# Editing a minibinder against a Pseudomonas tail fiber assembly protein

The starting design was a 91-residue minibinder that rested its strands and loops against a tail fiber assembly protein from the Pseudomonas syringae group. All structures and effects described here are computed predictions, untested by experiment.

Target sequence: MSDNTGTADDVAAIGNWWARSDAEPAPMACAYHPLTREFIGASPADPSPLEPAVWLIPALAALVAMPLRVTGFAPVLSSDGTSWDQVEDLRGQAAFEKATGLPVTVTALGPLDDGYTFKQPATPIDTWQGDGWAADPQALSERNALRKALLARYAAQQIGTLQSAEKLGLATEAESQALESWNRYAVLLNRVDAATVTQWPAAPDAAGALAWLRSQDFDTSY

Starting design: MLLDDENINAKIYGENLDGSLIVYIESKDEDGKIKRSYYAEVEYDEDGDPEILPAWGPNGDEIEFEDEDEKEELLEEVEDLLSDLYEEVNR

A model of the two together, with the target as the first chain:
Amino acid sequence: MSDNTGTADDVAAIGNWWARSDAEPAPMACAYHPLTREFIGASPADPSPLEPAVWLIPALAALVAMPLRVTGFAPVLSSDGTSWDQVEDLRGQAAFEKATGLPVTVTALGPLDDGYTFKQPATPIDTWQGDGWAADPQALSERNALRKALLARYAAQQIGTLQSAEKLGLATEAESQALESWNRYAVLLNRVDAATVTQWPAAPDAAGALAWLRSQDFDTSY
Amino acid sequence: MLLDDENINAKIYGENLDGSLIVYIESKDEDGKIKRSYYAEVEYDEDGDPEILPAWGPNGDEIEFEDEDEKEELLEEVEDLLSDLYEEVNR
Repeated sequence: MSDNTGTADDVAAIGNWWARSDAEPAPMACAYHPLTREFIGASPADPSPLEPAVWLIPALAALVAMPLRVTGFAPVLSSDGTSWDQVEDLRGQAAFEKATGLPVTVTALGPLDDGYTFKQPATPIDTWQGDGWAADPQALSERNALRKALLARYAAQQIGTLQSAEKLGLATEAESQALESWNRYAVLLNRVDAATVTQWPAAPDAAGALAWLRSQDFDTSY
Repeated sequence: MLLDDENINAKIYGENLDGSLIVYIESKDEDGKIKRSYYAEVEYDEDGDPEILPAWGPNGDEIEFEDEDEKEELLEEVEDLLSDLYEEVNR
């Protein structure tokens, strides 16, 4: 230190106390996050140039031992500032809100809040049943009723063109057979009960019916 | 500031949030007494090669390296030990 002049050993009795061979090592100053108090990192504390045996405590830091690395946990400074609490760290994991089924990424330390689950709903109409997801019966019936109505419109469009050709005597043999197939489909579709259906009648043009549903903004992913 | 003895040991003092390590490095004399000691913040590249960022003496004073030769001299003394610590952390 430049302030050690003259008989440096005599002046050192009042100066650089931290530089003496018998000085204790600097404690670690551990920085923590101002809101969460999560450990960030550490460096040795700076000595006080004015007060022997005093170490300076930086803002947002504590003179405590560095926390241990524990997989699945994050160290959080205790409320009294003397130790580290190992808090469950689920951050970055995908979870789902029980009330809505909407996905969230966990951003908070600690155990998963009761309003969330790691179980993924199978469909957008699933509701939380306390121990898992299941489709809501009314939402399922409403979806089925919409599907039936959209497919009935598609069938009617196919039939209308074929009926005109047959009425005018312009129908080919293939067109007459297609008309019969579409009429049969329309009858079977009309018999579908939206509340109970598990098996849908097959349209004569299954790929076209699927494309039609998608064109009407019907979600075909489930 | 530099380690000058064959009895050099290094251990992980702790790990910072960003994954860098605080490493305690010491040398001991023939009687097992500490001759020199340092703290260092060590960061590793993708290949596991160590880099010493800041280093501190035992009293917390940051070591102000006069040139790159001095910093490299410290790294040369401990590079194998730091590489072993990297493998320990990533196992």

Binder N16 and L17 hydrogen-bonded to the backbone of the target strand spanning I40 to P44. Binder Y13, I22, Y39 and W56 together covered target M28, M66, S43 and P44. Binder E15 formed a salt bridge with target R69, while the loop carrying P58, N59 and D61 met target A26 and W18. This design was the first lead, and each step was compared with the current lead.

## 1. L17F, Y39H, D61E

Binder L17 lay against target I40, Y39 touched target M28 and P44, and D61 hydrogen-bonded to target W18. Predicted binding was greatly reduced. No reliable pose emerged, leaving the responsible edit unclear.

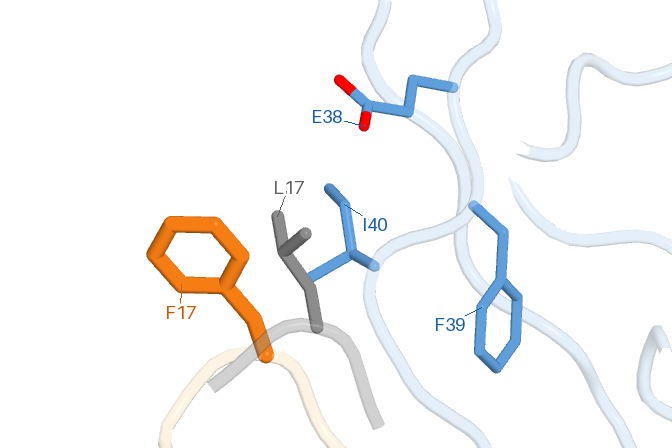
L17F laid onto the earlier pose near target F39 and I40, with the old side chain gray, the new one orange and target residues blue. In every panel, a dashed line is a polar contact in that particular model; the text counts only contacts that most of the models share.

## 2. Y13M, E15D, L17Y

Binder Y13 covered target M28 and M66, E15 paired with target R69, and L17 met target I40. The combination was predicted to be very harmful, and the binder could not be placed with confidence. The shorter aspartate may have reached the arginine poorly, or tyrosine may have crowded the strand.

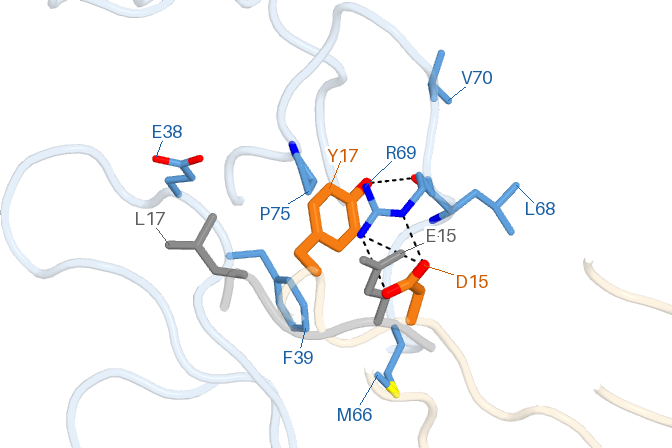
L17Y and E15D near target F39, M66 and R69.

## 3. L17A

Binder L17 both packed against target I40 and shared a backbone hydrogen bond with it. Alanine improved predicted binding, and this variant became the current lead. A17 kept both interactions, and its backbone gained a hydrogen bond to target R69. The smaller side chain probably let the loop settle more comfortably.

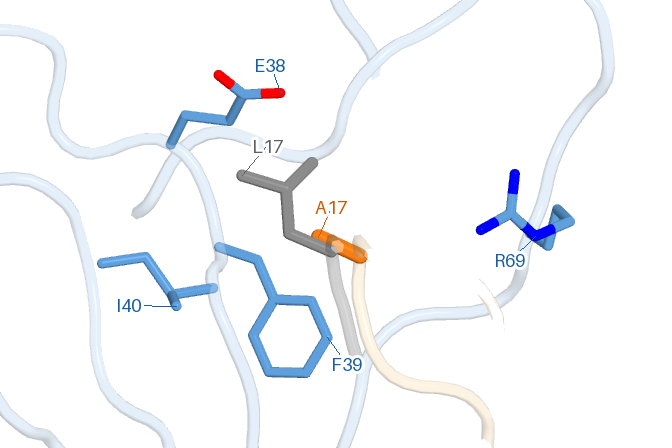
L17A beside target F39, I40 and R69.

## 4. N16W

Binder N16 sat against target G41 and hydrogen-bonded to the A42 backbone, while its own backbone bonded to target R69. Tryptophan sharply reduced predicted binding and left no dependable pose. Its large ring probably could neither fit so close to the strand nor reproduce the amide's hydrogen bonding.

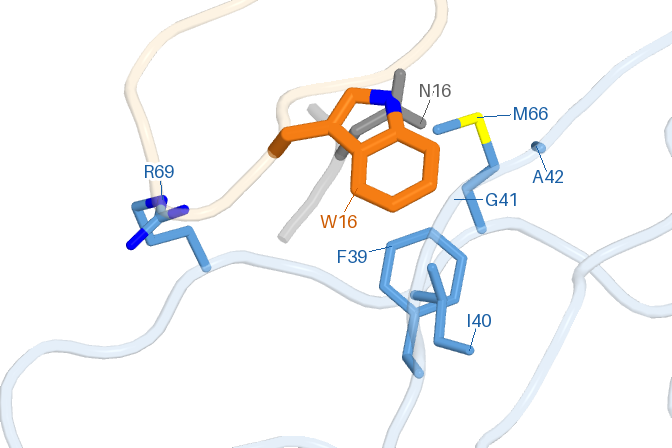
N16W laid onto the earlier pose near target G41 and A42.

## 5. V89I

V89, in the binder's helix, had no lasting contact with the target. The edit was predicted to be harmless but offered no gain and was not kept. I89 also stayed clear of the interface, which likely explained the result.

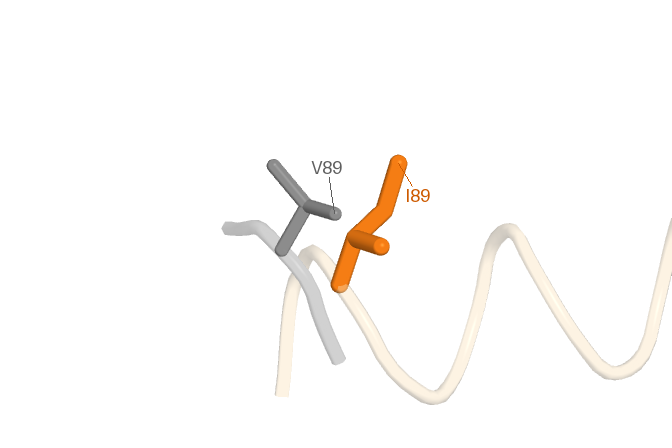
V89I, with no target residue close enough to draw.

## 6. Y13H, D18E, D61E

Binder Y13 lay on target M28 and M66, whereas D18 and D61 only grazed target I40 and W18, respectively. Predicted binding was much reduced, with no convincing placement. The more polar histidine may have suited the methionines poorly, although its effect was not isolated.

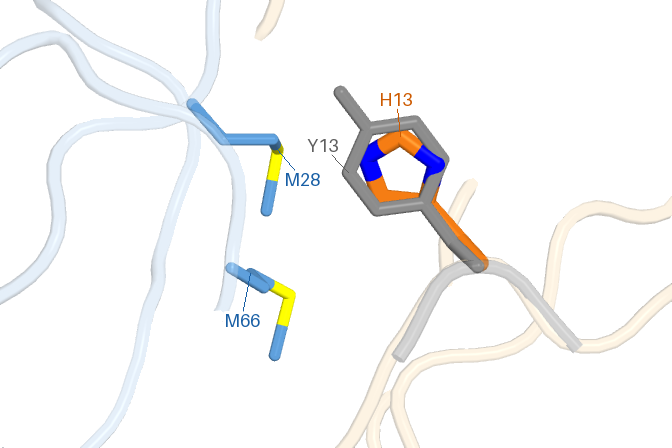
Y13H laid onto the earlier pose beside target M28 and M66.

## 7. E15P, W56Y, D61I

Binder E15 paired with target R69, W56 rested on target S43 and P44, and D61 brushed target W18. These edits were predicted to be harmful. The binder adopted a different pose, with Y56 against target L50 and neither P15 nor I61 in steady contact. Losing the salt bridge, putting proline in a strand and shrinking the ring could each have contributed.

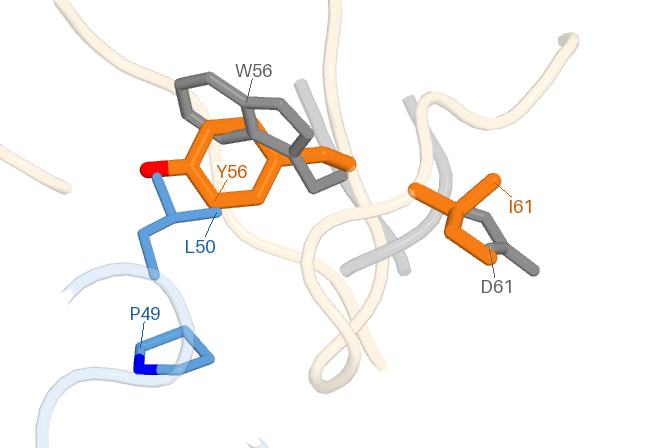
W56Y and D61I near target P49 and L50, with the old binder laid onto the new pose.

## 8. N59L

Binder N59 leaned on target W18 from a loop. With leucine there, predicted binding was reduced. L59 still touched W18, and binder Y39 gained a hydrogen bond to the target A26 backbone, so the contacts did not explain the loss.

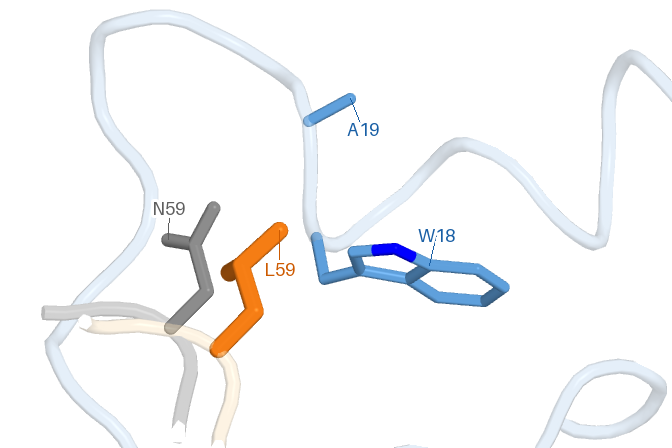
N59L beside target W18 and A19.

## 9. E15D, N16I, P58L

Binder E15 engaged target R69, N16 contacted target G41, A42 and R69, and P58 shared a backbone hydrogen bond with target A26. The set was predicted to be strongly harmful and gave no trustworthy pose. Removal of the N16 amide was one plausible cause, as in step 4.

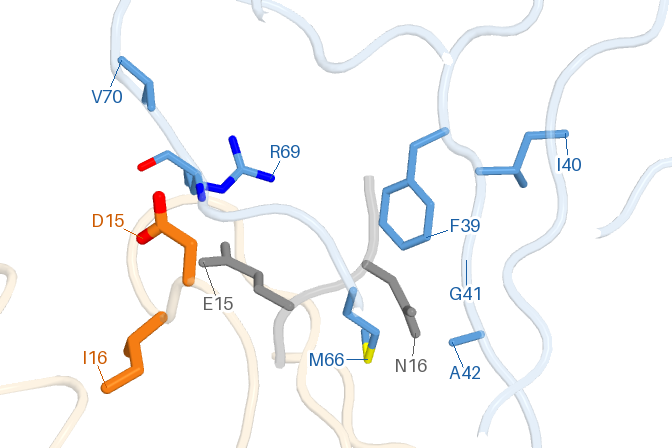
N16I and E15D laid onto the earlier pose near target G41, A42 and R69.

## 10. Y13F, A17M, D18S

Binder Y13 touched target M28 and M66, while A17 bonded to target I40 and D18 skimmed it. A large reduction in predicted binding followed, and the pose was uncertain. Methionine may have restored unwelcome bulk at position 17, though the lost tyrosine hydroxyl or aspartate charge could also have mattered.

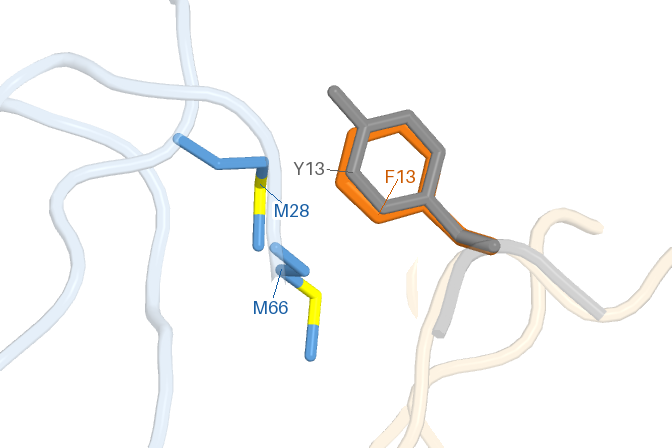
Y13F laid onto the earlier pose beside target M28 and M66.

## 11. E15Q

Binder E15 lay along target R69 and formed a salt bridge with it. Predicted binding was essentially unchanged, and the current lead kept glutamate. Q15 still packed against R69 and hydrogen-bonded to it. Elsewhere, binder D61 gained a hydrogen bond to target W18, and binder I22 lost contact with target M28. A neutral polar partner apparently served the arginine about as well as a charged one.

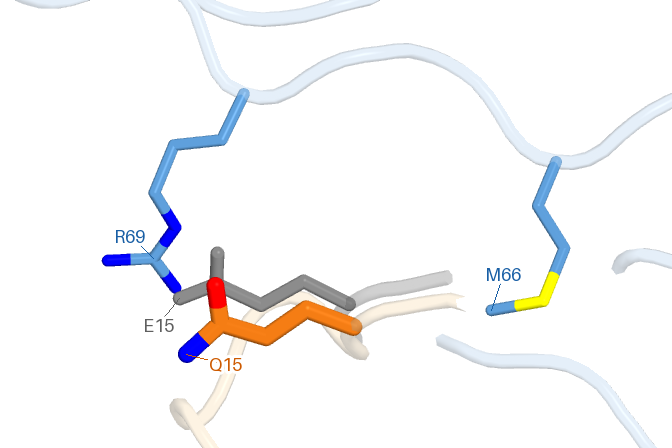
E15Q beside target M66 and R69.

## 12. Y38F, E41Q, P58K

Binder strand residues Y38 and E41 had no persistent target contacts, while P58 bonded backbone to backbone with target A26. Together the edits were predicted to be helpful, and all three were carried forward. F38 and Q41 remained off the interface, and K58 lightly touched target S21, E24, P25 and A26. A flexible, positive side chain may have suited this acidic loop, but lysine was never tried alone.

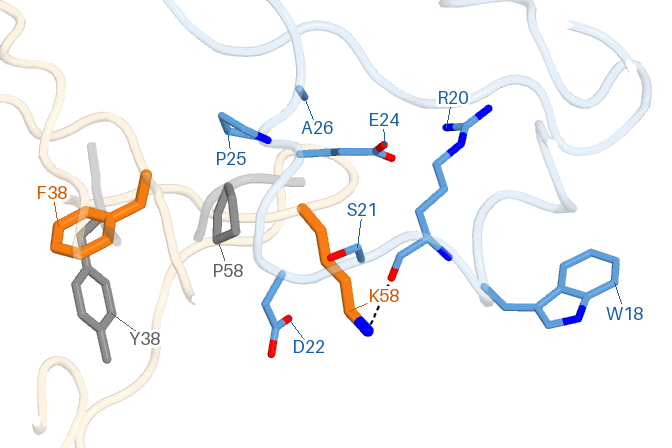
P58K and Y38F, with target S21, E24, P25 and A26.

## 13. I12N, P54V, L85I

I12 and P54 lay in binder strands and L85 in its helix, none in steady contact with the target. Predicted binding was improved, and the three edits joined the current lead. The new residues made no lasting target contacts either, leaving the gain unexplained. An effect on the fold was possible, since valine generally suits strands better than proline.

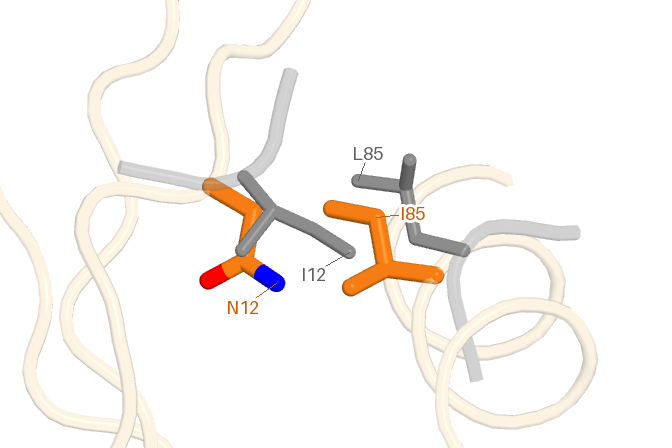
I12N and L85I, with no target residue near enough to draw.

## 14. G14R, A17P, G60D

Binder G14 grazed target M66, A17 bonded to the target I40 backbone, and G60 skimmed target A26 and P44 to D46. The edits severely reduced predicted binding, and no clear pose remained. Proline lacks the backbone NH needed to donate a hydrogen bond, and side chains at either glycine may have caused crowding.

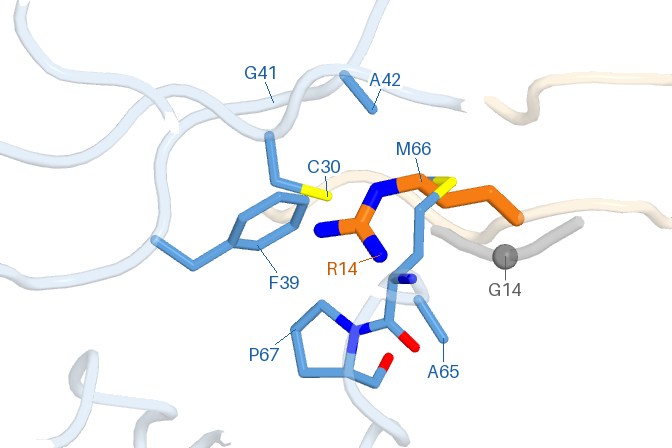
G14R laid onto the earlier pose near target F39, A42 and M66.

## 15. Y13I, N16L, Y39F

Binder Y13 touched target M28, and N16 met target G41 and A42. Binder Y39 nestled among target P25, M28 and P44 and hydrogen-bonded to the A26 backbone. Replacing all three was predicted to be highly harmful, with no reliable placement. Losing the amide and hydroxyl that could bond to the target backbone may have contributed.

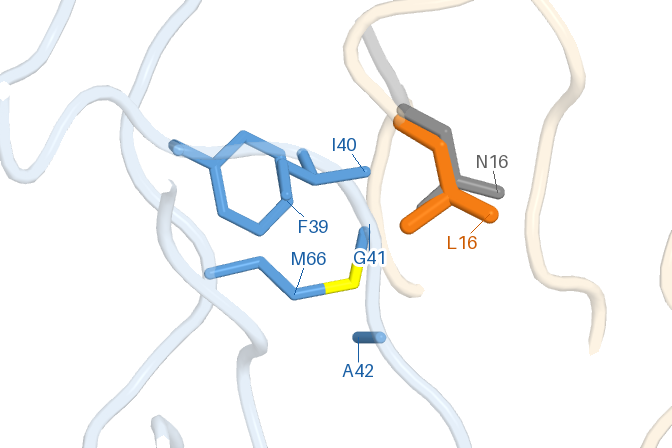
N16L laid onto the earlier pose near target G41 and A42.

## 16. E15G, I22E, Y39F

Binder E15 paired with target R69, I22 rested on target M66, and Y39 contacted target P25, A26, M28 and P44. Predicted binding was greatly reduced, and the pose was unresolved. Likely costs included leaving R69 without its partner, placing a charge against methionine and deleting the tyrosine hydroxyl.

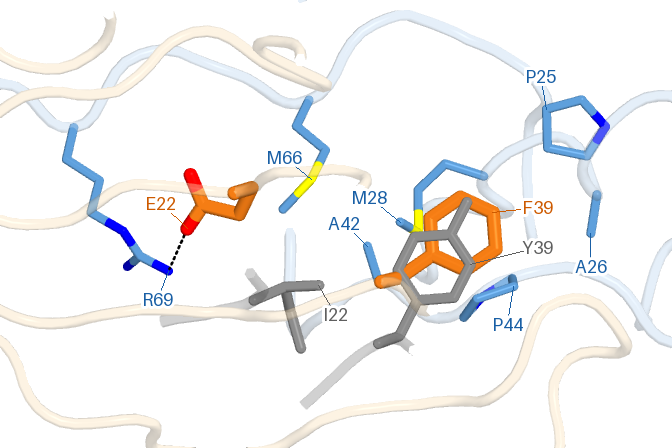
Y39F and I22E near target A26, M28, P44 and M66.

## The final design and what the predictions favored

The best design came from step 13 and carried I12N, L17A, Y38F, E41Q, P54V, P58K and L85I. Its predicted binding was greatly improved over the start, and its interface was modelled with confidence.

Final design: MLLDDENINAKNYGENADGSLIVYIESKDEDGKIKRSFYAQVEYDEDGDPEILVAWGKNGDEIEFEDEDEKEELLEEVEDLLSDIYEEVNR

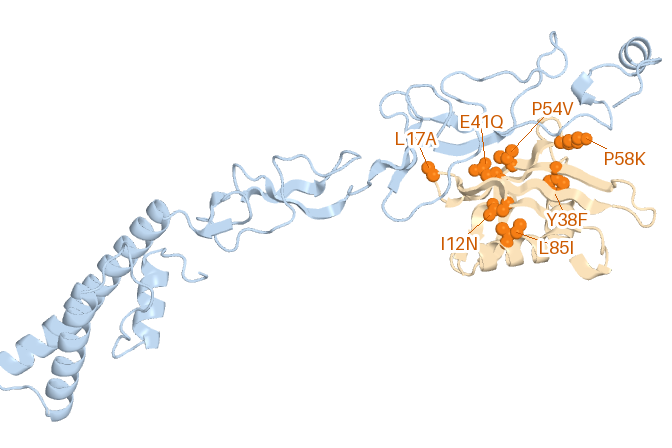
The final complex, with the target pale blue, the binder pale orange and side chains that differ from the start as orange spheres.

Along the target strand from I40 to A42, the predictions favored compact binder residues that hydrogen-bonded to the backbone: asparagine at 16 and alanine at 17. Target R69 accepted either glutamate or glutamine at binder position 15.

The target's largely nonpolar surface at P25, M28, P44 and M66 was covered by aromatic or aliphatic side chains at binder Y13, I22, Y24, Y39 and W56, with Y39 also bonding to the A26 backbone. None of these was edited alone, so their individual importance remained an inference.

In the final binder's loop, K58 packed against target P25 and hydrogen-bonded to the backbones of target S21, A23 and A26. Asparagine was preferred to leucine at binder position 59, beside target W18.

The predictions argued most directly against bulk at binder positions 16 and 17. More tentatively, from combined edits, they disfavored proline at 15 or 17, side chains at glycines 14 and 60, loss of the Y39 hydroxyl, and polar or charged replacements facing the target's methionines.